# Designing a minibinder for an NLP/P60-family protein

The target is an NLP/P60-family protein from the unclassified Parcubacteria group.

Target sequence: MRHELIEKVISAARSCIGHARYRRSALLYHAPQIVNCWTLTKWVYGQAGIVLPDYPVEQRQFCVDVTFDERVVGDLIFRTSVRNTVDPVRGDSVGHVGIITGRDMVIHATNRERRNGVFEESLGNYLKDYQHRGVGRFVVR

Starting binder sequence: QPRFRSRAGPPTTPEERAEARAYLRAEIREKRKELRAFTAGLAAGSLSAKERRLTAEYIEDLLEEIKEIRAELAQ

Predicted starting complex, target first:
Amino acid sequence: MRHELIEKVISAARSCIGHARYRRSALLYHAPQIVNCWTLTKWVYGQAGIVLPDYPVEQRQFCVDVTFDERVVGDLIFRTSVRNTVDPVRGDSVGHVGIITGRDMVIHATNRERRNGVFEESLGNYLKDYQHRGVGRFVVR
Amino acid sequence: QPRFRSRAGPPTTPEERAEARAYLRAEIREKRKELRAFTAGLAAGSLSAKERRLTAEYIEDLLEEIKEIRAELAQ
């Protein structure tokens, strides 16, 4: 059951590479052709039958927190960005979200570093210049 | 946060299309506010070189997004 969910999530995320454009103000129904960081994750999980909430901070609140060392494929990984939303419960802020696709790999939508679209890249590159804001795992509750 | 942003499917009725257009116009207004704020922050001179570069990139993103939304409204 869980590995089938993760296969669907990863397959959907990878299907966007080379095909999606980034727009920060993207609407959910523009996905997957036009996405931002959280409409991508919401669309991807939607393909596996899971409805994530809007926005990175809400997606983190929705998930179970796991430590960075316990991260696995399919987990959401959060960080800051240039613009961030305050998490009133935790007292920090979140600006971006991606999907872990390997021990040290992430897929996310971005328009930084002269890119525009959905990319798979190292976690090191994903987190450079930004602050890590946790790993979240979807679980049935 | 605008309720319409999380709608799963494209608008299909005249009322839904009107809501989508109103939402898009409101997005332009908010982006223009952001544009003014980032431009003022850049001009104030208190940012590091890295912060100035990132802020300039965000300004370019806002301008491009406004252009894209205007094109969508023109359809």

All structures and outcomes here are computed predictions, plausible but never checked by experiment.

## P10Y

Problem: How does P10Y, in the binder's N-terminal loop, compare with the starting design, the initial running best?

Solution: No real change in binding is predicted, so the running best stays. Tyrosine rests against target Y29 as proline does. Binder S6 gains hydrogen bonds to target L28 and D54, and binder A20 meets Y29, but binder E65 loses its salt bridge to target R24.

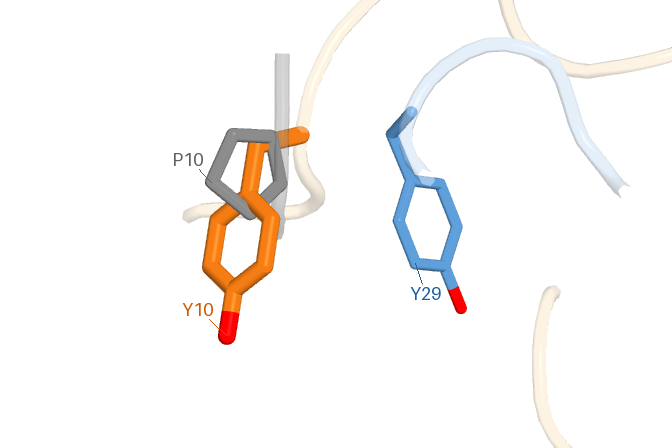
P10Y beside target Y29, with the old side chain gray, the new one orange and target residues blue. Only one of the repeated predictions is pictured each time, with dashes for its possible hydrogen bonds; a bond that most other predictions lack is treated as absent in the text.

## E34Q

Problem: What follows when E34Q removes a charge from the binder's first helix?

Solution: The mutation is predicted to be harmless, and is not kept. Glutamate forms salt bridges with target R24 and R83, which neutral glutamine cannot do. The mutant's placement is uncertain, so this is weak evidence that those bridges are dispensable.

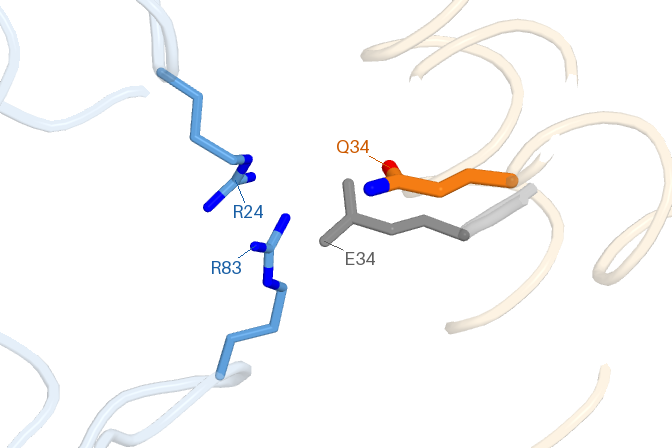
E34Q with target R24 and R83.

## L62I

Problem: Does L62I, in the binder's second helix, alter binding?

Solution: Predicted binding is about the same, and leucine stays. It only grazes target R24, and isoleucine makes no lasting contact, suggesting a peripheral position. The mutant also tolerates losing binder R7's backbone hydrogen bond to target Y29 and binder E65's salt bridge to R24.

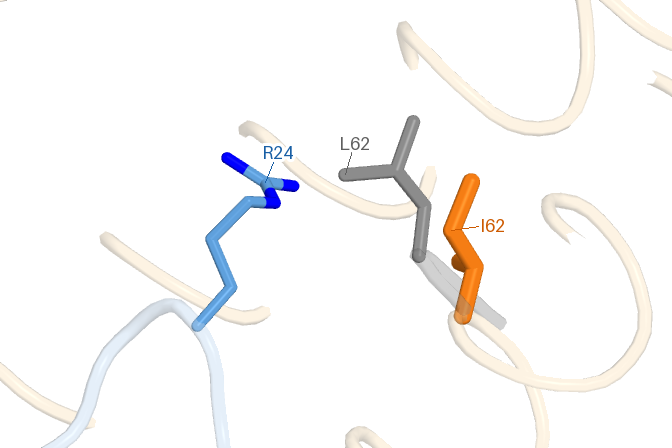
L62I near target R24.

## Y23E

Problem: Y23E trades a ring for an acid in the binder's first helix. What happens?

Solution: Neither a gain nor a loss is predicted, so Y23 remains. Its ring lies against target L27, a nonpolar partner ordinarily less suited to glutamate. The mutant cannot be placed reliably, leaving the tolerance unexplained.

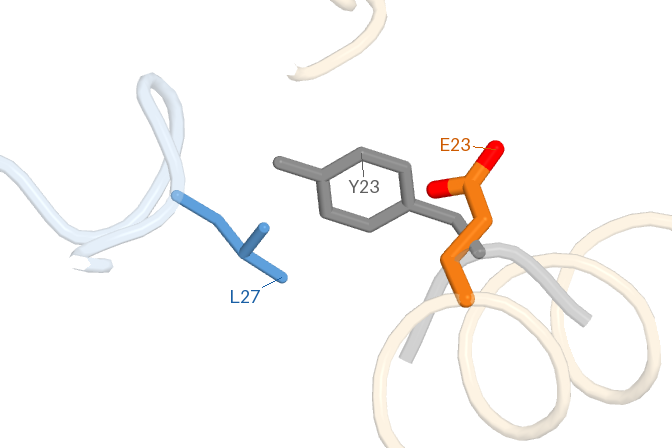
Y23E with target L27.

## Q1L

Problem: How does Q1L, at the binder's N-terminus, fare?

Solution: It is predicted to be harmless, but is not adopted. Glutamine touches and hydrogen-bonds to target Y55, while leucine has no persistent partner. A contact at a flexible chain end may contribute little.

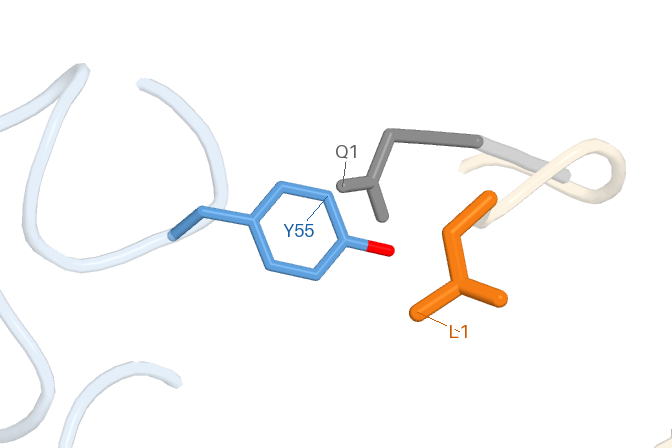
Q1L near target Y55.

## E72Q

Problem: What does E72Q do near the end of the binder's second helix?

Solution: The mutation is predicted to weaken binding and is discarded. Glutamate makes a salt bridge with target R23 and a hydrogen bond with target H30. Glutamine is similar in size but neutral, which suggests that charge matters, although the mutant's pose is uncertain.

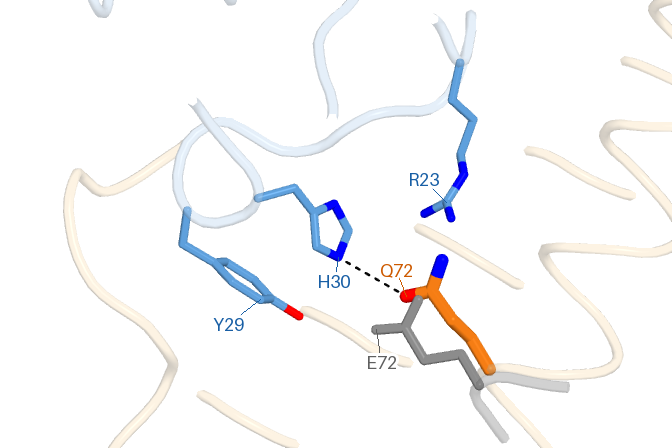
E72Q with target R23, Y29 and H30.

## R5E

Problem: R5E reverses a charge in the binder's N-terminal loop. Does binding change?

Solution: Binding is predicted to stay level, and R5 is retained. Arginine hydrogen-bonds to the backbone of target R24 and A26 and lies along S25, L27 and W38, while its own backbone pairs with target L28. These contacts do not explain why reversal is tolerated, and the mutant has no dependable pose.

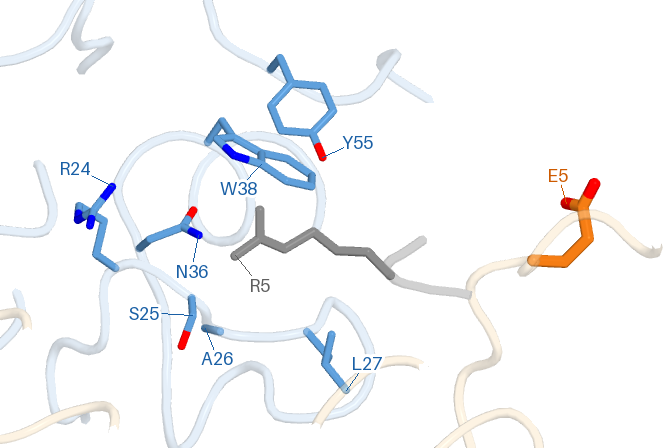
R5E laid onto the earlier design's pose, with target R24, S25, A26, L27, N36, W38 and Y55.

## P11Y

Problem: What is the effect of P11Y, further along the same binder loop?

Solution: This is a predicted loss, so P11 stays. Proline sits against target Y29 and restricts the binder's backbone. Tyrosine may be too bulky or may loosen the loop, but the mutant's uncertain placement leaves the cause open.

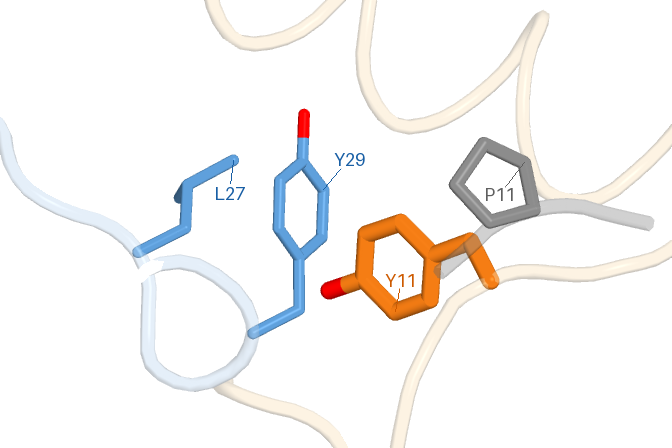
P11Y with target L27 and Y29.

## E68A

Problem: E68A shortens a side chain in the binder's second helix. What results?

Solution: Little change in binding is predicted, and the running best stands. Glutamate forms salt bridges with target R21 and R23, whereas alanine only brushes R23. Exposed ion pairs can be worth little because water competes for both partners, which may apply here.

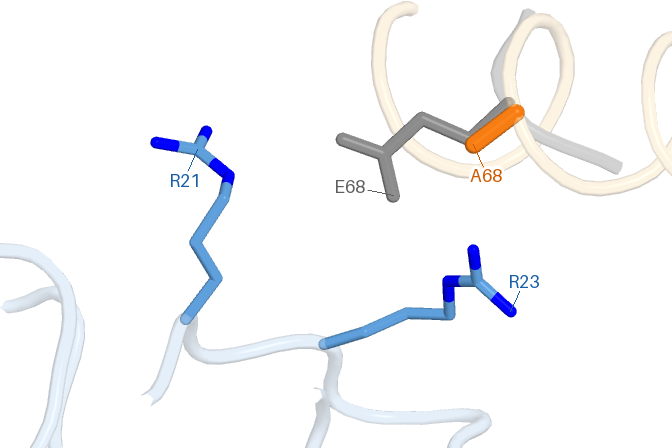
E68A with target R21 and R23.

## E72K

Problem: How does the binder respond to a positive charge introduced by E72K?

Solution: The mutant is predicted to bind worse and is dropped. Lysine cannot replace glutamate's salt bridge to target R23 and could repel that arginine. Its pose is unresolved, but since glutamine also fares worse, the missing carboxylate is the simpler explanation.

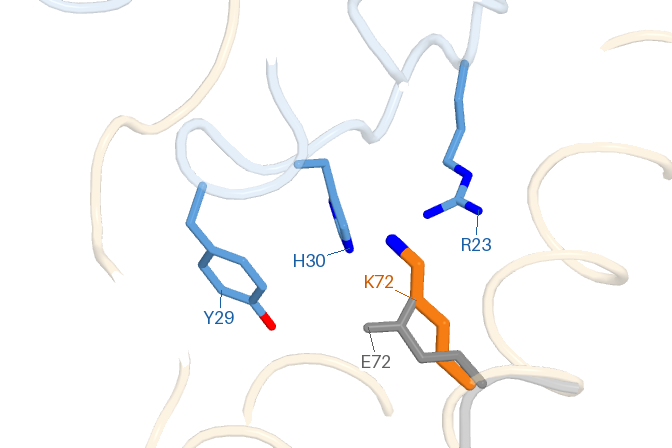
E72K laid onto the earlier design's pose, with target R23, Y29 and H30.

## L62P

Problem: What happens when L62P puts proline inside the binder's second helix?

Solution: Binding is predicted to be essentially unchanged, and the mutation is set aside. Leucine's faint contact with target R24 disappears, and binder E65 exchanges its R24 salt bridge for a hydrogen bond to target S25. The position again seems peripheral, though proline generally destabilizes helices.

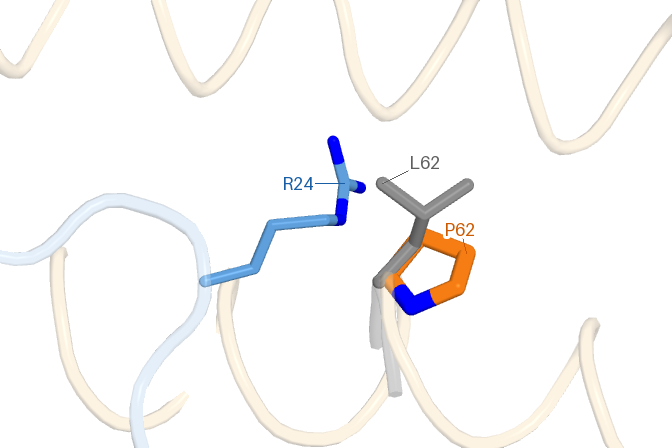
L62P near target R24.

## A8V

Problem: Does A8V, adding bulk to the binder's N-terminal loop, make a difference?

Solution: The predicted effect is neutral, so alanine remains. It skims target L28 and Y29, and valine skims only Y29, apparently finding no pocket to fill. Elsewhere, binder K50 settles against target D129.

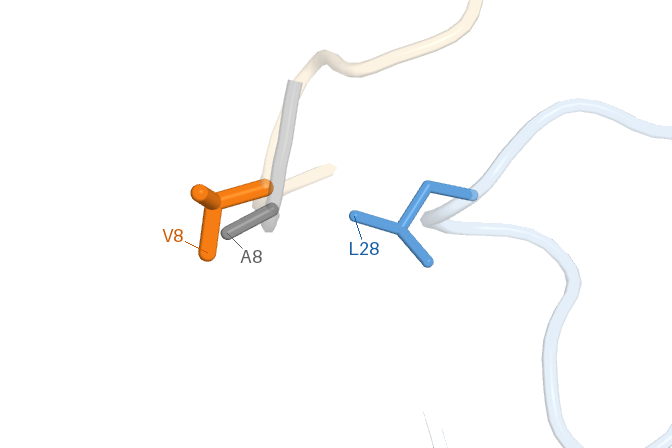
A8V near target L28.

## E72L

Problem: How does nonpolar E72L fare in the binder's second helix?

Solution: It is predicted to impair binding and is not kept. Leucine can form neither the salt bridge to target R23 nor the hydrogen bond to H30. Polar, positive and nonpolar replacements all point to a preference for glutamate, though none yields a trustworthy pose.

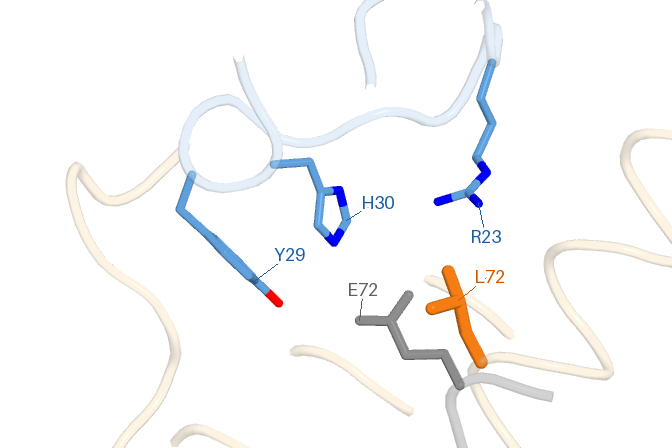
E72L with target R23, Y29 and H30.

## P2L

Problem: What does P2L do near the binder's N-terminus?

Solution: The mutant is predicted to bind about as well, leaving the running best in place. Proline's glancing contact with target Y55 vanishes, and was probably minor. Binder L54 gains a backbone hydrogen bond to target R112, while binder R7 loses its own to target Y29.

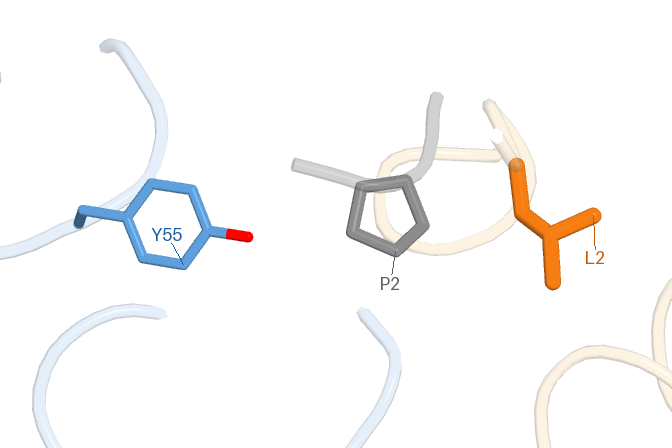
P2L near target Y55.

## E65Q

Problem: E65Q turns an acid into an amide in the binder's second helix. What follows?

Solution: The mutation is predicted to be harmful, so E65 stays. Glutamate nestles against target R23 and R24, with a salt bridge to R24 and a hydrogen bond to its backbone. Other mutants tolerate losing that bridge, so the charge may matter more broadly along this basic loop. The mutant's own pose is uncertain.

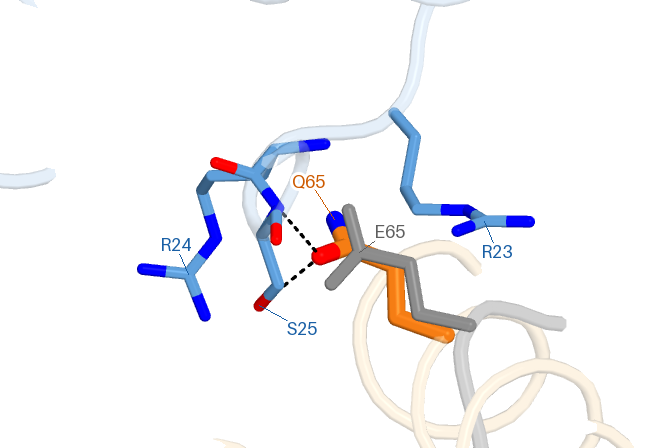
E65Q with target R23, R24 and S25.

## F4Y

Problem: What comes of F4Y, which adds a hydroxyl in the binder's N-terminal loop?

Solution: This is a large predicted gain, and the mutant becomes the running best. Phenylalanine contacts target L27 and Y29, whereas tyrosine keeps only L27. Binder R3 now lies against target Y55 and forms a salt bridge with target E58, and binder S6 meets target L28, though binder E65 loses its R24 bridge. The hydroxyl shows no bond of its own, so the benefit may come from reseating the loop.

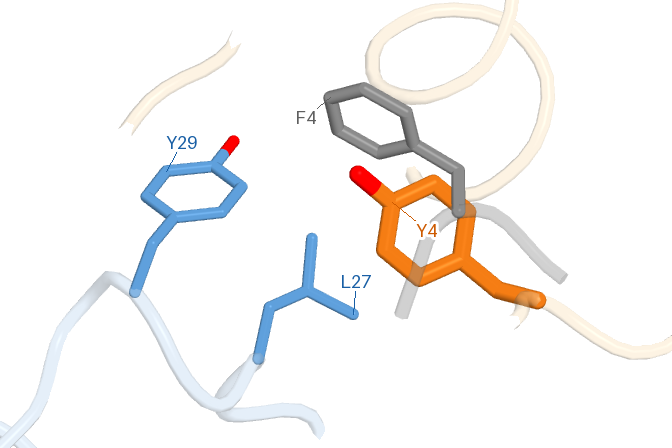
F4Y with target L27 and Y29.

## A20I

Problem: With F4Y in place, how does A20I in the binder's first helix fare?

Solution: It is predicted to strengthen binding greatly and is carried forward. Alanine grazes target Y29, and isoleucine lightly touches both L27 and Y29. Binder Y4 gains a hydrogen bond to the target L28 backbone, and binder Y4 and S6 reach target W38, while binder E72 stops resting against target H30. Isoleucine's own contacts seem too light to explain the gain, and its bulk may instead help position the loop.

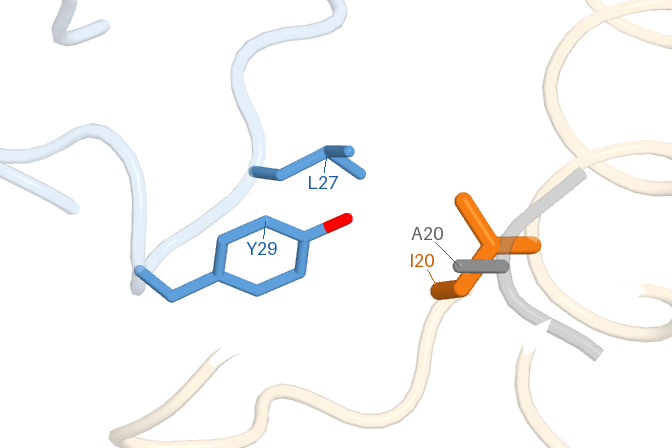
A20I with target L27 and Y29.

## E57Y

Problem: What does E57Y, in the binder's second helix, do on top of F4Y and A20I?

Solution: The mutant is predicted to bind better and becomes the running best. Glutamate by now only skirts target R112, E113 and R114. Tyrosine hydrogen-bonds to the backbone of target N111 and R115 and lies against R114, as a ring can against arginine. Binder L54 also meets R114, and binder K31 meets target R24.

This closer fit apparently outweighs the costs. Binder K50 and D61 lose salt bridges to target D129 and R112 respectively, binder Y58 leaves target V82, and positive binder R53 approaches R114.

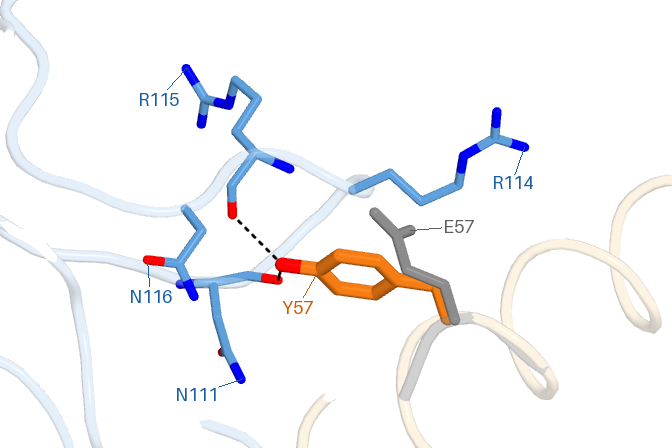
E57Y with target N111, R114, R115 and N116, the old binder laid onto the new pose.

## K31Y

Problem: How does K31Y, in the binder's first helix, compare with the running best?

Solution: It is predicted to bind far worse, so K31 stays. Lysine lies against target R24, despite their shared positive charge, and hydrogen-bonds to target S25. Tyrosine removes that repulsion and hydrogen-bonds to both. However, binder L24 and E27 lose their packing against target L27 and S25 respectively, and binder Y57 loses its bond to the target R115 backbone. The ring may push the surrounding interface out of place.

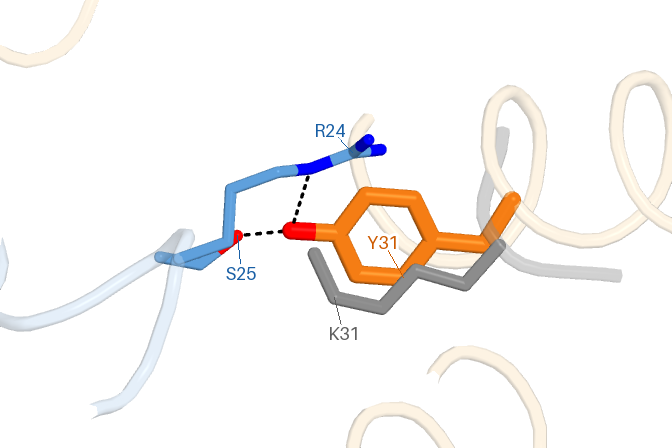
K31Y with target R24 and S25.

## The overall best design

The best design combines F4Y, A20I and E57Y. It is predicted to bind far better than the start, with a confidently modelled interface.

Final binder sequence: QPRYRSRAGPPTTPEERAEIRAYLRAEIREKRKELRAFTAGLAAGSLSAKERRLTAYYIEDLLEEIKEIRAELAQ

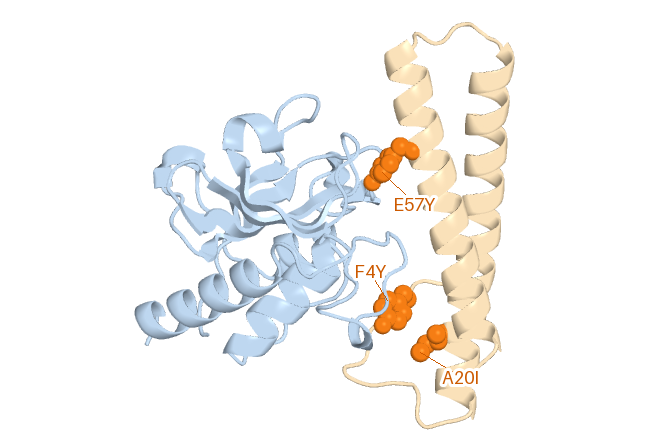
The final complex, with the target pale blue, the binder pale orange and side chains that differ from the start as orange spheres.

## What this target wants from a binder

The predictions favor a well-seated binder loop across target L27, L28, Y29 and W38. This means tyrosine at binder position 4, proline at 11 and a larger nonpolar residue such as isoleucine nearby at 20. Binder R3 and S6 add polar links to target E58, K42 and D54.

Along the target's R23–H30 stretch, they favor glutamate at binder positions 65 and 72. In the final model, E65 hydrogen-bonds to target R24 and S25, and E72 to target Y29 and H30, so their value may extend beyond the original salt bridges. At the target's N111–R115 loop, they favor tyrosine at binder position 57, offering both a flat ring and hydrogen bonding.

The predictions argue against tyrosine at binder positions 11 and 31, and against removing the acid at 65 or 72. Positions 1, 2, 8, 10, 62 and 68 tolerate the substitutions tried in the starting design, as do 5, 23 and 34 with less certainty. Throughout, the predictions favor judging a mutation by the whole interface, since a better-looking local contact can accompany a worse overall fit.